# Fitting a minibinder to shikimate kinase

A proline set within a helix marks this site on shikimate kinase from Eubacteriales. Its ring offers a nonpolar surface, with alanines and leucines nearby and lysines and arginines on either side.

Target sequence: MKQKPKNIILCGFMGSGKTTVGRRLAQKAHMEFIDMDDYIEQREGRTITDIFAQDGEETFRRMETDAARELAGRRGLVIAAGGGTLLRAQNVKIFRKSGVTVLLDTPIGFIQERLKNDTARPLLQKPNRKKVVADLYRKRLPAYCAAADVIVDGSGGADRVAGRVLEQVKRLG

Starting binder, 68 residues: MEEILKAIKSSKFTIKDAYKDVKILIKGPNDEVIEILPKILDKVKDEKEEKELIKFIIELIQEKRKKE

Predicted complex (target, then binder):
């Protein structure tokens, strides 16, 4: 029986490419891709928006931690973490037991361009959207840097970025 | 770390205190960095000072990584 490789957890700001890079990375590495927010919604039968509205943020954060424990108990996964998941040290510690956390360091200009036409996120429907995004990016980046085992340049196409991630993860052993 | 938490609660917490605390904090475990750093940043009310401090923090974290 072949042993499955350790998990790869992708960390990054909204619009950093976690999902697209994650899918390409999983394909290249012969691993299974899981988007953590999708995983939680599927398990709960509700959207994250409804969970917040009905049960509150603290309940959702507990669901995130429960999902992290479930996924960290498996191997061979590429996990796209939610924007707030790795801002809690408990979740970082849980994922480190069975995997490597990789920050996609995507320049703010790329993020702004990718979010330009986003109509789904209420945060992005405000006046001064560009400033709001930049302020949040700046405030979150130090914590993402602290949570990650490896930081990878997230600029460019998803395939090239996925290759960078795989190369760096292999160097860790 | 208790010293940093005590300083944060002080009404006399200054930007100089923030730089001092960040230097100590970053050298320690990353779990503590993640949990305590937001508390330090919340005490810095001036946007320009906050931006400069965040830039400083990221440089410290990146330097720590280069030594590993």
């Amino acid at each position: 029986m072949k042993q499955k490789p350790k998990n790869i957890i992708l960390c990054g700001f909204m619009g950093s490419g976690k999902t697209t890079v994650g899918r390409r990375l999983a394909q290249k590495a012969h691993m299974e891709f899981i988007d953590m927010d999708d995983y939680i919604e599927q398990r709960e039968g509700r959207t994250i928006t409804d969970i917040f509205a009905q049960d509150g943020e603290e309940t959702f954060r507990r669901m995130e931690t429960d999902a992290a424990r479930e996924l960290a108990g498996r191997r061979g996964l590429v996990i796209a973490a939610g924007g707030g998941t790795l801002l809690r040290a408990q979740n970082v510690k849980i994922f480190r037991k069975s995997g490597v956390t990789v920050l996609l360091d995507t320049p703010i200009g790329f993020i702004q361009e990718r979010l330009k036409n986003d109509t789904a996120r209420p945060l992005l429907q405000k006046p001064n959207r560009k400033k709001v995004v930049a302020d949040l990016y700046r405030k979150r980046l130090p914590a993402y840097c602290a949570a990650a085992d490896v930081i990878v340049d997230g600029s460019g196409g998803a395939d090239r970025v996925a290759g960078r991630v795989l190369e760096q993860v292999k160097r860790l052993g | 770390m208790e010293e940093i938490l005590k300083a944060i609660k002080s009404s006399k917490f200054t930007i100089k205190d923030a730089y001092k605390d960040v230097k100590i904090l970053i050298k320690g475990p990353n779990d503590e960095v993640i949990e305590i750093l937001p508390k330090i940043l919340d005490k810095v009310k001036d946007e320009k000072e906050e931006k400069e401090l965040i830039k400083f923090i990221i440089e410290l974290i990146q330097e720590k990584r280069k030594k590993e």

All structures and binding effects described here are computed, not measured. The binder meets the target through its third and fourth helices. Residues numbered up to 68 are the binder's, and all higher numbers are the target's. Each mutant is made from, and compared with, the current lead, the best design so far.

## Glu50Gln/Arg65Lys

In the fourth helix, Glu50 forms a salt bridge with target Lys139. Arg65 hydrogen-bonds to the backbone of Cys145, Ala148 and Asp149 and rests against Ile151.

Relative to the starting design, this mutant is predicted to bind better, and it becomes the current lead. Gln50 only grazes Lys139, while Lys65 keeps the bonds to Cys145 and Ala148. A lysine suits the exposed carbonyls at a helix end, but the reduced contacts do not explain the gain.

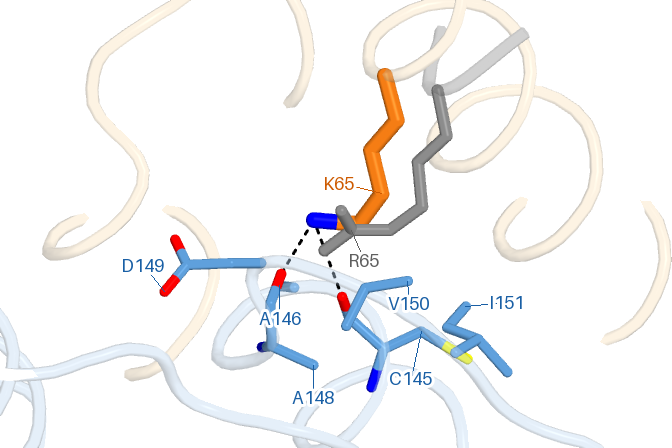
Arg65Lys beside target Cys145, Ala148, Asp149 and Ile151, with the old side chain gray, the new one orange and target residues blue. In every panel, a dashed line is a polar contact in that particular model; only those that persist from model to model count as bonds in the text.

## Asn30Ser/Pro38Leu

In the third helix, Asn30 hydrogen-bonds to the backbone of target Ala146, and Pro38 has no stable contact.

The mutant is predicted to engage the target far less strongly than the current lead. No reliable bound structure emerges. The shorter serine may miss the backbone bond, although either change could be responsible.

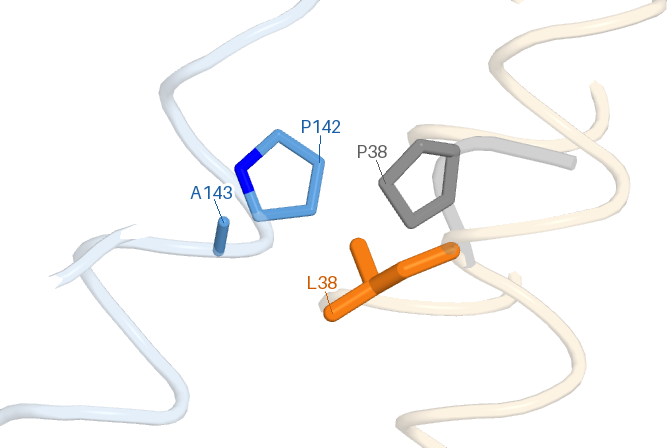
Pro38Leu near target Pro142 and Ala143.

## Glu35Ala/Ile54Leu/Ile61Val

Glu35 touches target Ala89 and hydrogen-bonds to its backbone. Ile54 lies against Arg138 and Pro142, and Ile61 covers Pro142, Cys145 and Ala146.

If these changes are introduced, binding is expected to weaken sharply, and the binder's placement becomes uncertain. Alanine cannot make the side-chain hydrogen bond, and valine offers less surface to the nonpolar patch; both may contribute.

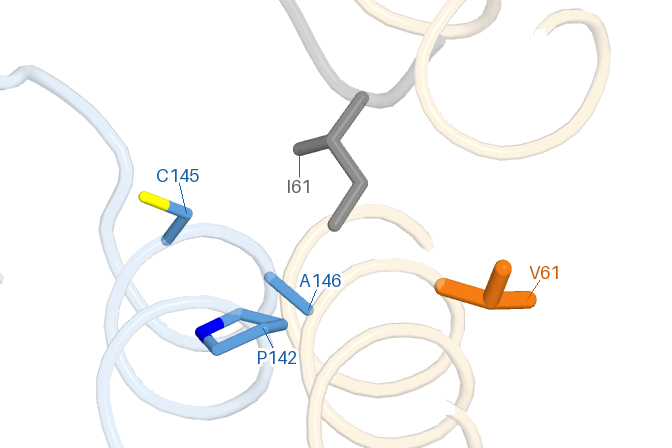
Ile61Val overlaid on the earlier pose, with target Pro142, Cys145 and Ala146.

## Glu35Arg/Gln62Glu

Here the glutamate bonded to target Ala89 becomes positive, while Gln62, which just brushes Ile151, becomes negative.

The prediction classes this mutant as strongly affinity-lowering, with no dependable pose. Arginine cannot replace glutamate as a hydrogen-bond acceptor and may be repelled by nearby target Arg88.

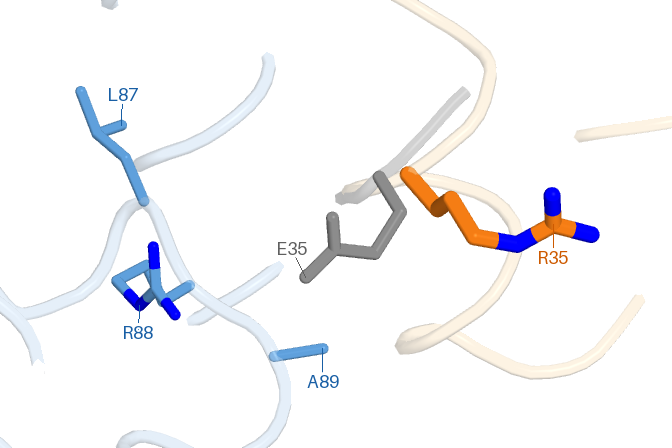
Glu35Arg beside target Leu87, Arg88 and Ala89.

## Ile34Trp/Glu35Ile/Ile54Asp/Ile57Met

Ile34 nestles among target Leu87, Ala89, Val92, Ala146 and Ala147, with Glu35 bonded to Ala89. Ile54 and Ile57 both touch Pro142, and Ile54 also meets Arg138.

The mutant's predicted affinity is far lower than the current lead's, and its position is unresolved. Tryptophan may overfill the hollow, and aspartate would put a charge against the proline ring. Every replacement of Glu35 so far has accompanied a large loss, though never alone.

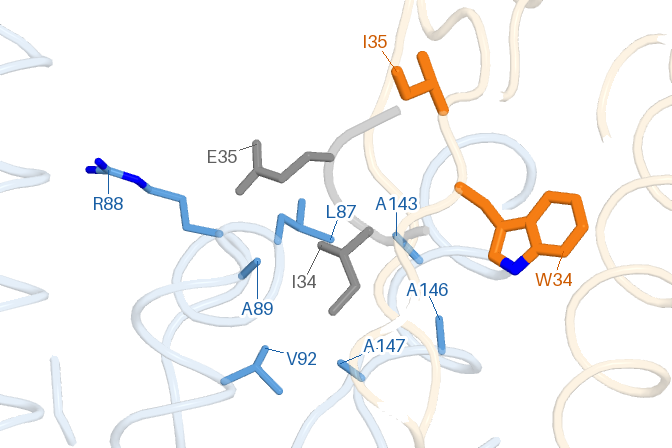
Ile34Trp/Glu35Ile overlaid on the earlier pose, with target Leu87, Ala89, Val92, Ala146 and Ala147.

## Asp31Glu/Leu37Ile/Lys51Glu

Asp31 touches target Ala89 and pairs with Lys93. Leu37 rests on Pro142, and Lys51 lies against the like-charged Arg138.

Relative to the current lead, this mutant is predicted to bind better, and all its changes are carried forward. Glu51 forms a salt bridge with Arg138, and turning repulsion into attraction is the likeliest benefit. Glu31 keeps Ala89 but loses Lys93, Ile37 only skims Pro142, and binder Leu41 now reaches Lys139.

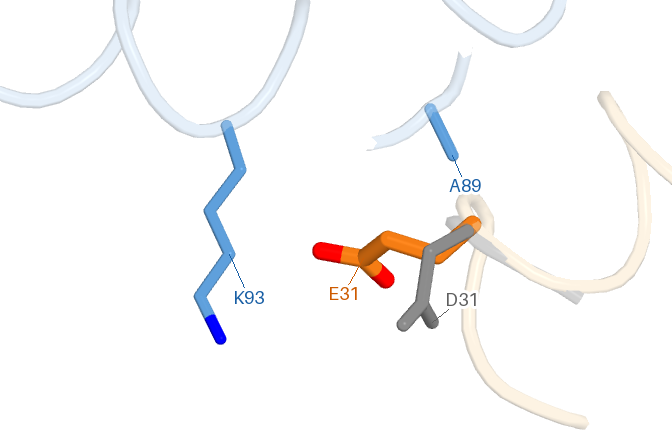
Asp31Glu with target Ala89 and Lys93.

## Glu31Gln/Glu47Trp

Glu31 sits against target Ala89. Glu47, in the fourth helix, forms salt bridges with Lys131 and Arg138, despite lying near Asp135.

In the model, the mutant engages the target less strongly than the current lead. Gln31 still touches Ala89, but Trp47 finds no lasting partner, and Glu51 loses its hold on Arg138. Removing negative charge from this basic neighborhood probably accounts for the decline.

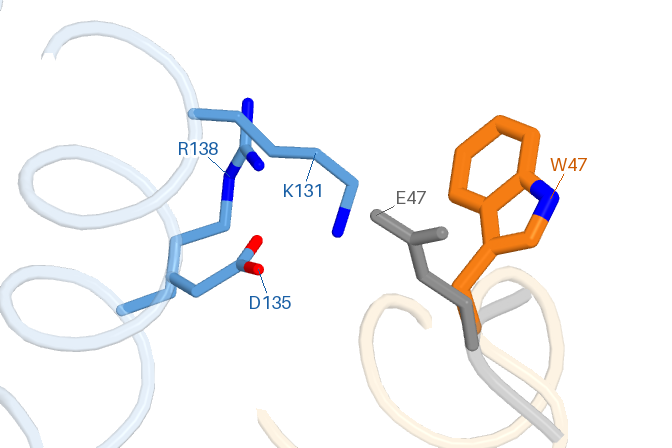
Glu47Trp near target Lys131, Asp135 and Arg138.

## Asn30Gly/Glu31Gln

These neighbors lie early in the third helix, where Asn30 bonds to the backbone of target Ala146 and Glu31 touches Ala89.

With both changes, binding is expected to weaken. Gln31 shifts to Lys93 and hydrogen-bonds to Arg96, but Gly30 makes no stable contact, and binder Val33 and Ile61 slip off Ala146 and Pro142, respectively. The lost bond, glycine's flexibility or the lost charge could each matter.

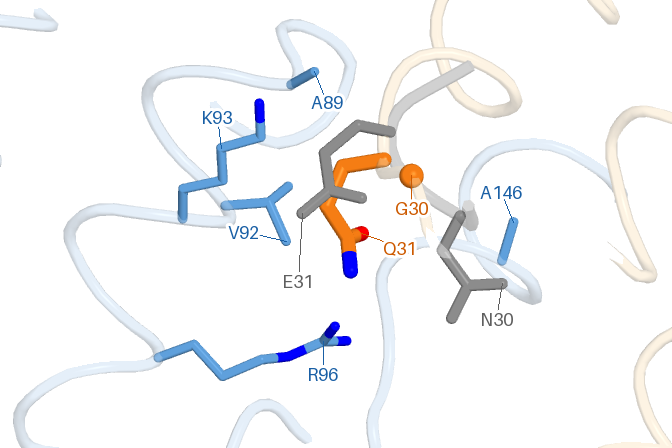
Asn30Gly/Glu31Gln with target Ala89, Lys93, Arg96 and Ala146.

## Ile34Val/Leu41Val

Ile34 fills the hollow between target Leu87 and Ala147, while Leu41, two turns along, leans on Lys139.

This mutant is predicted to be strongly affinity-lowering, and it has no well-defined pose. Each valine removes a carbon without adding charge, which suggests that reach matters at one or both positions.

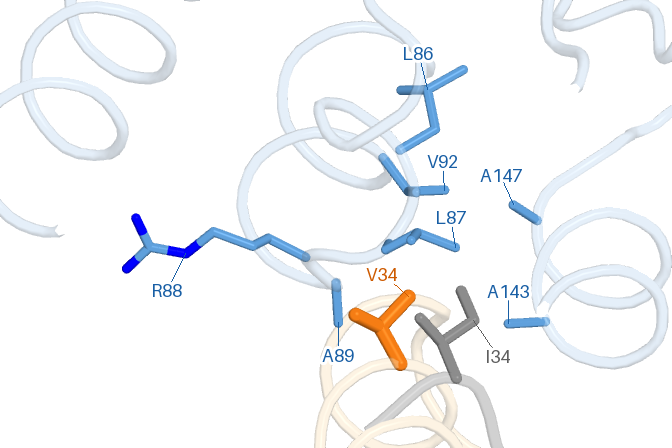
Ile34Val overlaid on the earlier pose, with target Leu87, Ala89, Val92 and Ala147.

## Leu41Glu/Asp42Asn/Glu47Leu

Leu41 lies along target Lys139, and Asp42 forms a salt bridge with that lysine. Glu47 pairs with Lys131 and Arg138.

Computed affinity falls far below that of the current lead, leaving no trustworthy complex. The acid introduced at 41 apparently cannot make up for losing the leucine and the established charge pairs.

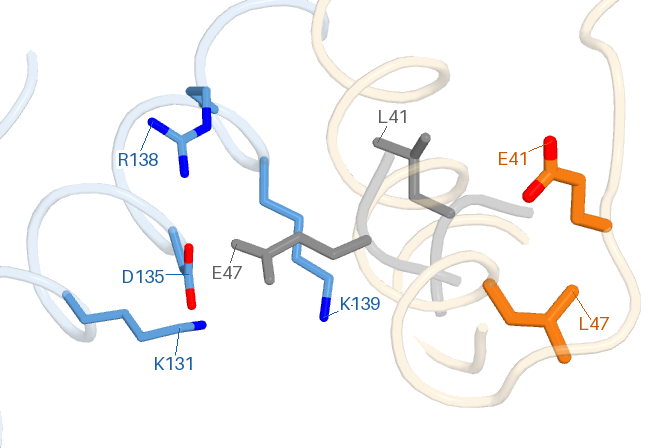
Leu41Glu/Glu47Leu overlaid on the earlier pose, with target Lys131, Asp135, Arg138 and Lys139.

## Leu41Ala/Glu51Phe

Leu41 contacts target Lys139, and Glu51 both touches Arg138 and pairs with its charge.

Relative to the current lead, this mutant is predicted to bind far worse and cannot be placed reliably. Phenylalanine can stack on arginine but offers no negative charge. Valine, glutamate and alanine at 41 have all accompanied large losses, pointing to a need for a sizable nonpolar side chain.

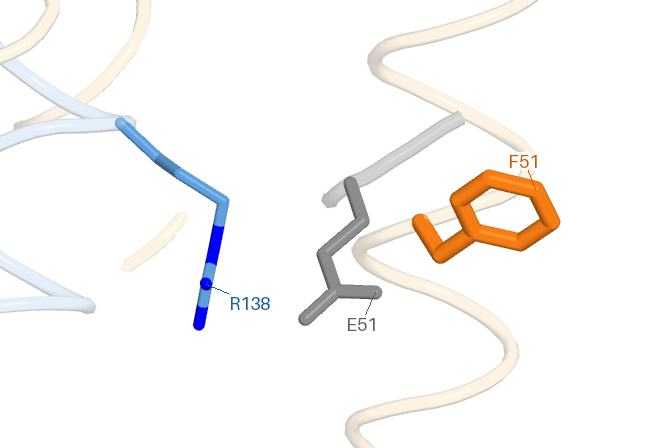
Glu51Phe overlaid on the earlier pose, beside target Arg138.

## Gly28Tyr/Pro38Leu/Ile54Ala/Lys66Ala

Ile54 rests on target Arg138 and Pro142. Gly28, in a loop, has no stable target contact, and neither does Pro38 or Lys66.

The mutant is predicted to engage the target more strongly, and it becomes the current lead. Leu38 reaches Leu87 and Ala143, Ala54 retains Pro142, and Tyr28 and Ala66 stay clear of the target. Glu31 gains Val92 and Lys93, while Glu51 loses its salt bridge and Glu35 no longer rests on Ala89.

Leucine's added nonpolar contact may help. Since Pro38Leu also appeared in a large predicted loss, its value may depend on its companions, such as a retained Asn30 or a smaller residue at 54.

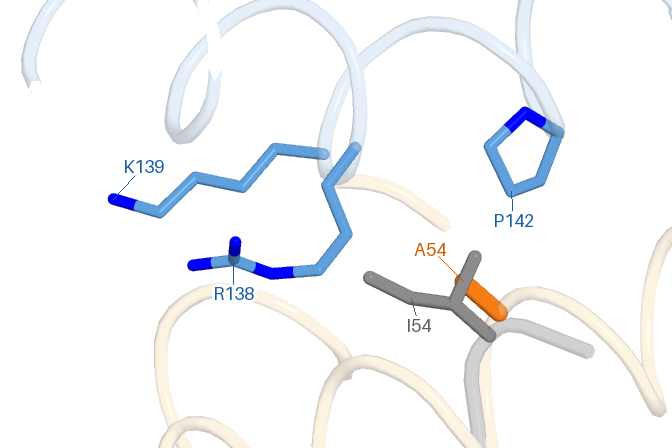
Ile54Ala near target Arg138, Lys139 and Pro142.

## Leu25Ala/Ile36Val/Glu68Gln

Leu25 is in the second helix, Ile36 in the third, and Glu68 ends the chain. None touches the target steadily.

If these changes are introduced, binding is expected to improve, so they are kept. The new residues make no stable contact either. Elsewhere, Ile37 settles on target Pro142 and Ala143 and Glu31 regains Ala89, while Ile34 loses Val92 and Ala146. The helices may sit differently, but the contacts give no clear explanation.

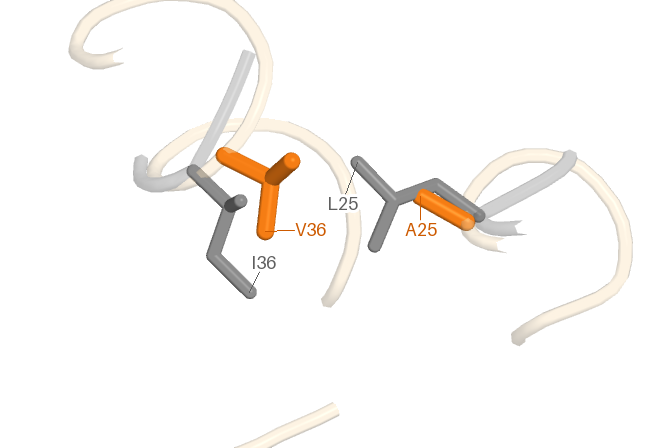
Leu25Ala/Ile36Val, with no target residue close enough to be drawn.

## Lys12Asn/Asn30Ser/Gln62Leu

Lys12 occupies a loop with no stable target contact. Asn30 now only brushes target Ala146, as Gln62 does Ile151.

The prediction marks this mutant as affinity-lowering. Asn12 stays clear, and Ser30 and Leu62 remain marginal. Ile34 recovers Val92 and Ala146, but Ile37 loses Ala143. These shifts do not explain the decline, although every replacement of Asn30 has accompanied a loss.

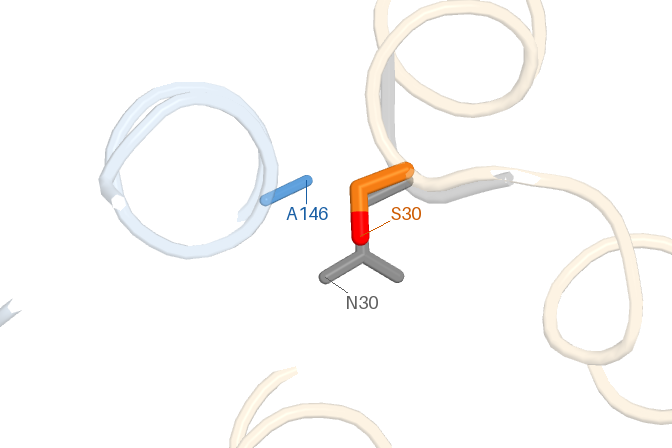
Asn30Ser beside target Ala146.

## Glu31Asp/Leu38Phe/Ile58His

Glu31 now lies along target Ala89, Val92 and Lys93 and pairs with Arg96. Leu38 touches Ala143, and Ile58 covers Leu141, Pro142 and Cys145.

Predicted affinity is far lower than the current lead's, and no convincing pose is found. Aspartate served in earlier leads, so stronger suspects are the bulky phenylalanine and the polar histidine facing a nonpolar patch.

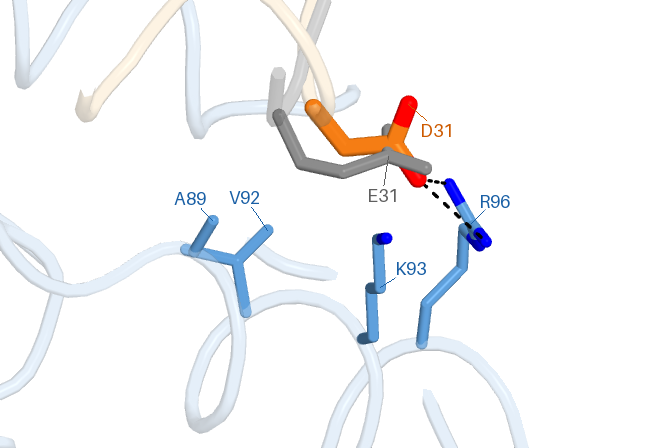
Glu31Asp with target Ala89, Val92, Lys93 and Arg96.

## Glu47Gln/Glu51Phe/Ile58Leu/Lys65Arg

Glu47 pairs with target Lys131 and Arg138, and Glu51 touches Arg138. Ile58 covers Leu141, Pro142 and Cys145, while Lys65 bonds to the backbone of Cys145 and Ala148.

Relative to the current lead, this mutant is predicted to bind worse. Phe51 and Leu58 keep their predecessors' partners, and Arg65 adds Asp149 and Ile151. Gln47, however, merely touches Asp135, and binder Gln50 loses a hydrogen bond to Arg138. The missing salt bridges probably outweigh the added contacts.

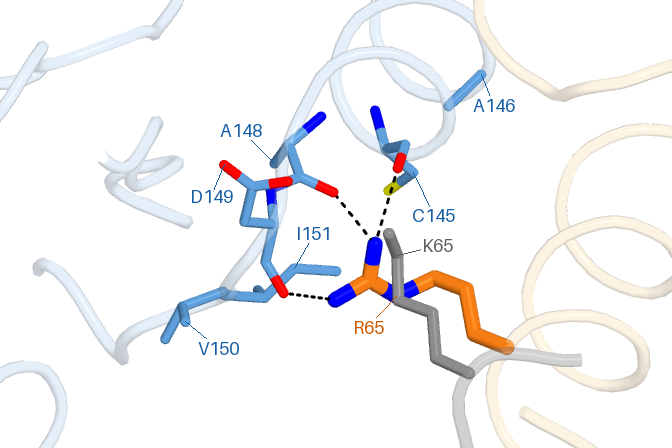
Lys65Arg with target Cys145, Ala148, Asp149 and Ile151.

## What the target asks of a binder

The best design is the lead established by Leu25Ala/Ile36Val/Glu68Gln. It also carries Glu50Gln/Arg65Lys, Asp31Glu/Leu37Ile/Lys51Glu and Gly28Tyr/Pro38Leu/Ile54Ala/Lys66Ala. It is predicted to bind far better than the starting design, with a confidently modelled interface.

Final sequence: MEEILKAIKSSKFTIKDAYKDVKIAIKYPNEEVIEVILKILDKVKDEKEQEELAKFIIELIQEKKAKQ

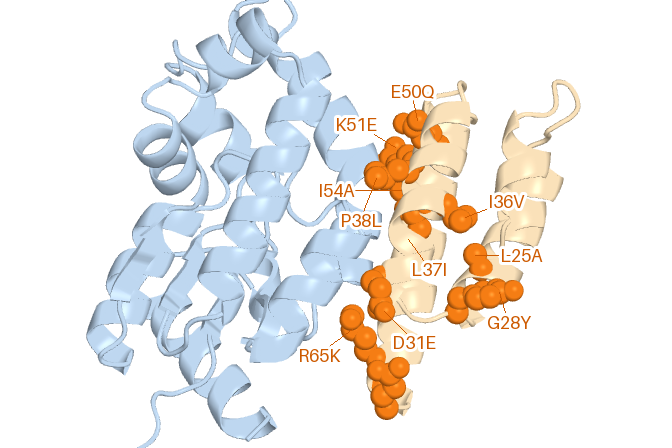
The final complex, with the target pale blue, the binder pale orange and side chains that differ from the start as orange spheres.

Because changes always came in groups, preferences at single positions are inferences. The predictions favor an aliphatic center: binder Ile37, Leu41, Ile57 and Ile58 around target Pro142, Leu38 on Ala143, Ile61 on Cys145 and Ala146, and Ile34 against Leu87 and Ala147. A small alanine is accommodated at 54.

Around that center, they favor acids facing the target's basic residues: Glu31 at Arg96, Asp42 at Lys139, Glu47 at Lys131 and Arg138, and Glu51 beside Arg138. Neutral Gln50 also hydrogen-bonds to Arg138, and Lys65 bonds to the backbone of Cys145 and Ala148. Asn30 and Glu35 appear worth keeping despite their faded contacts.

The predictions argue against shortening 34, 41 or 61, placing large rings at 34, 38 or 51, putting polar groups into the nonpolar center, and removing the negative charge at 31 or 47.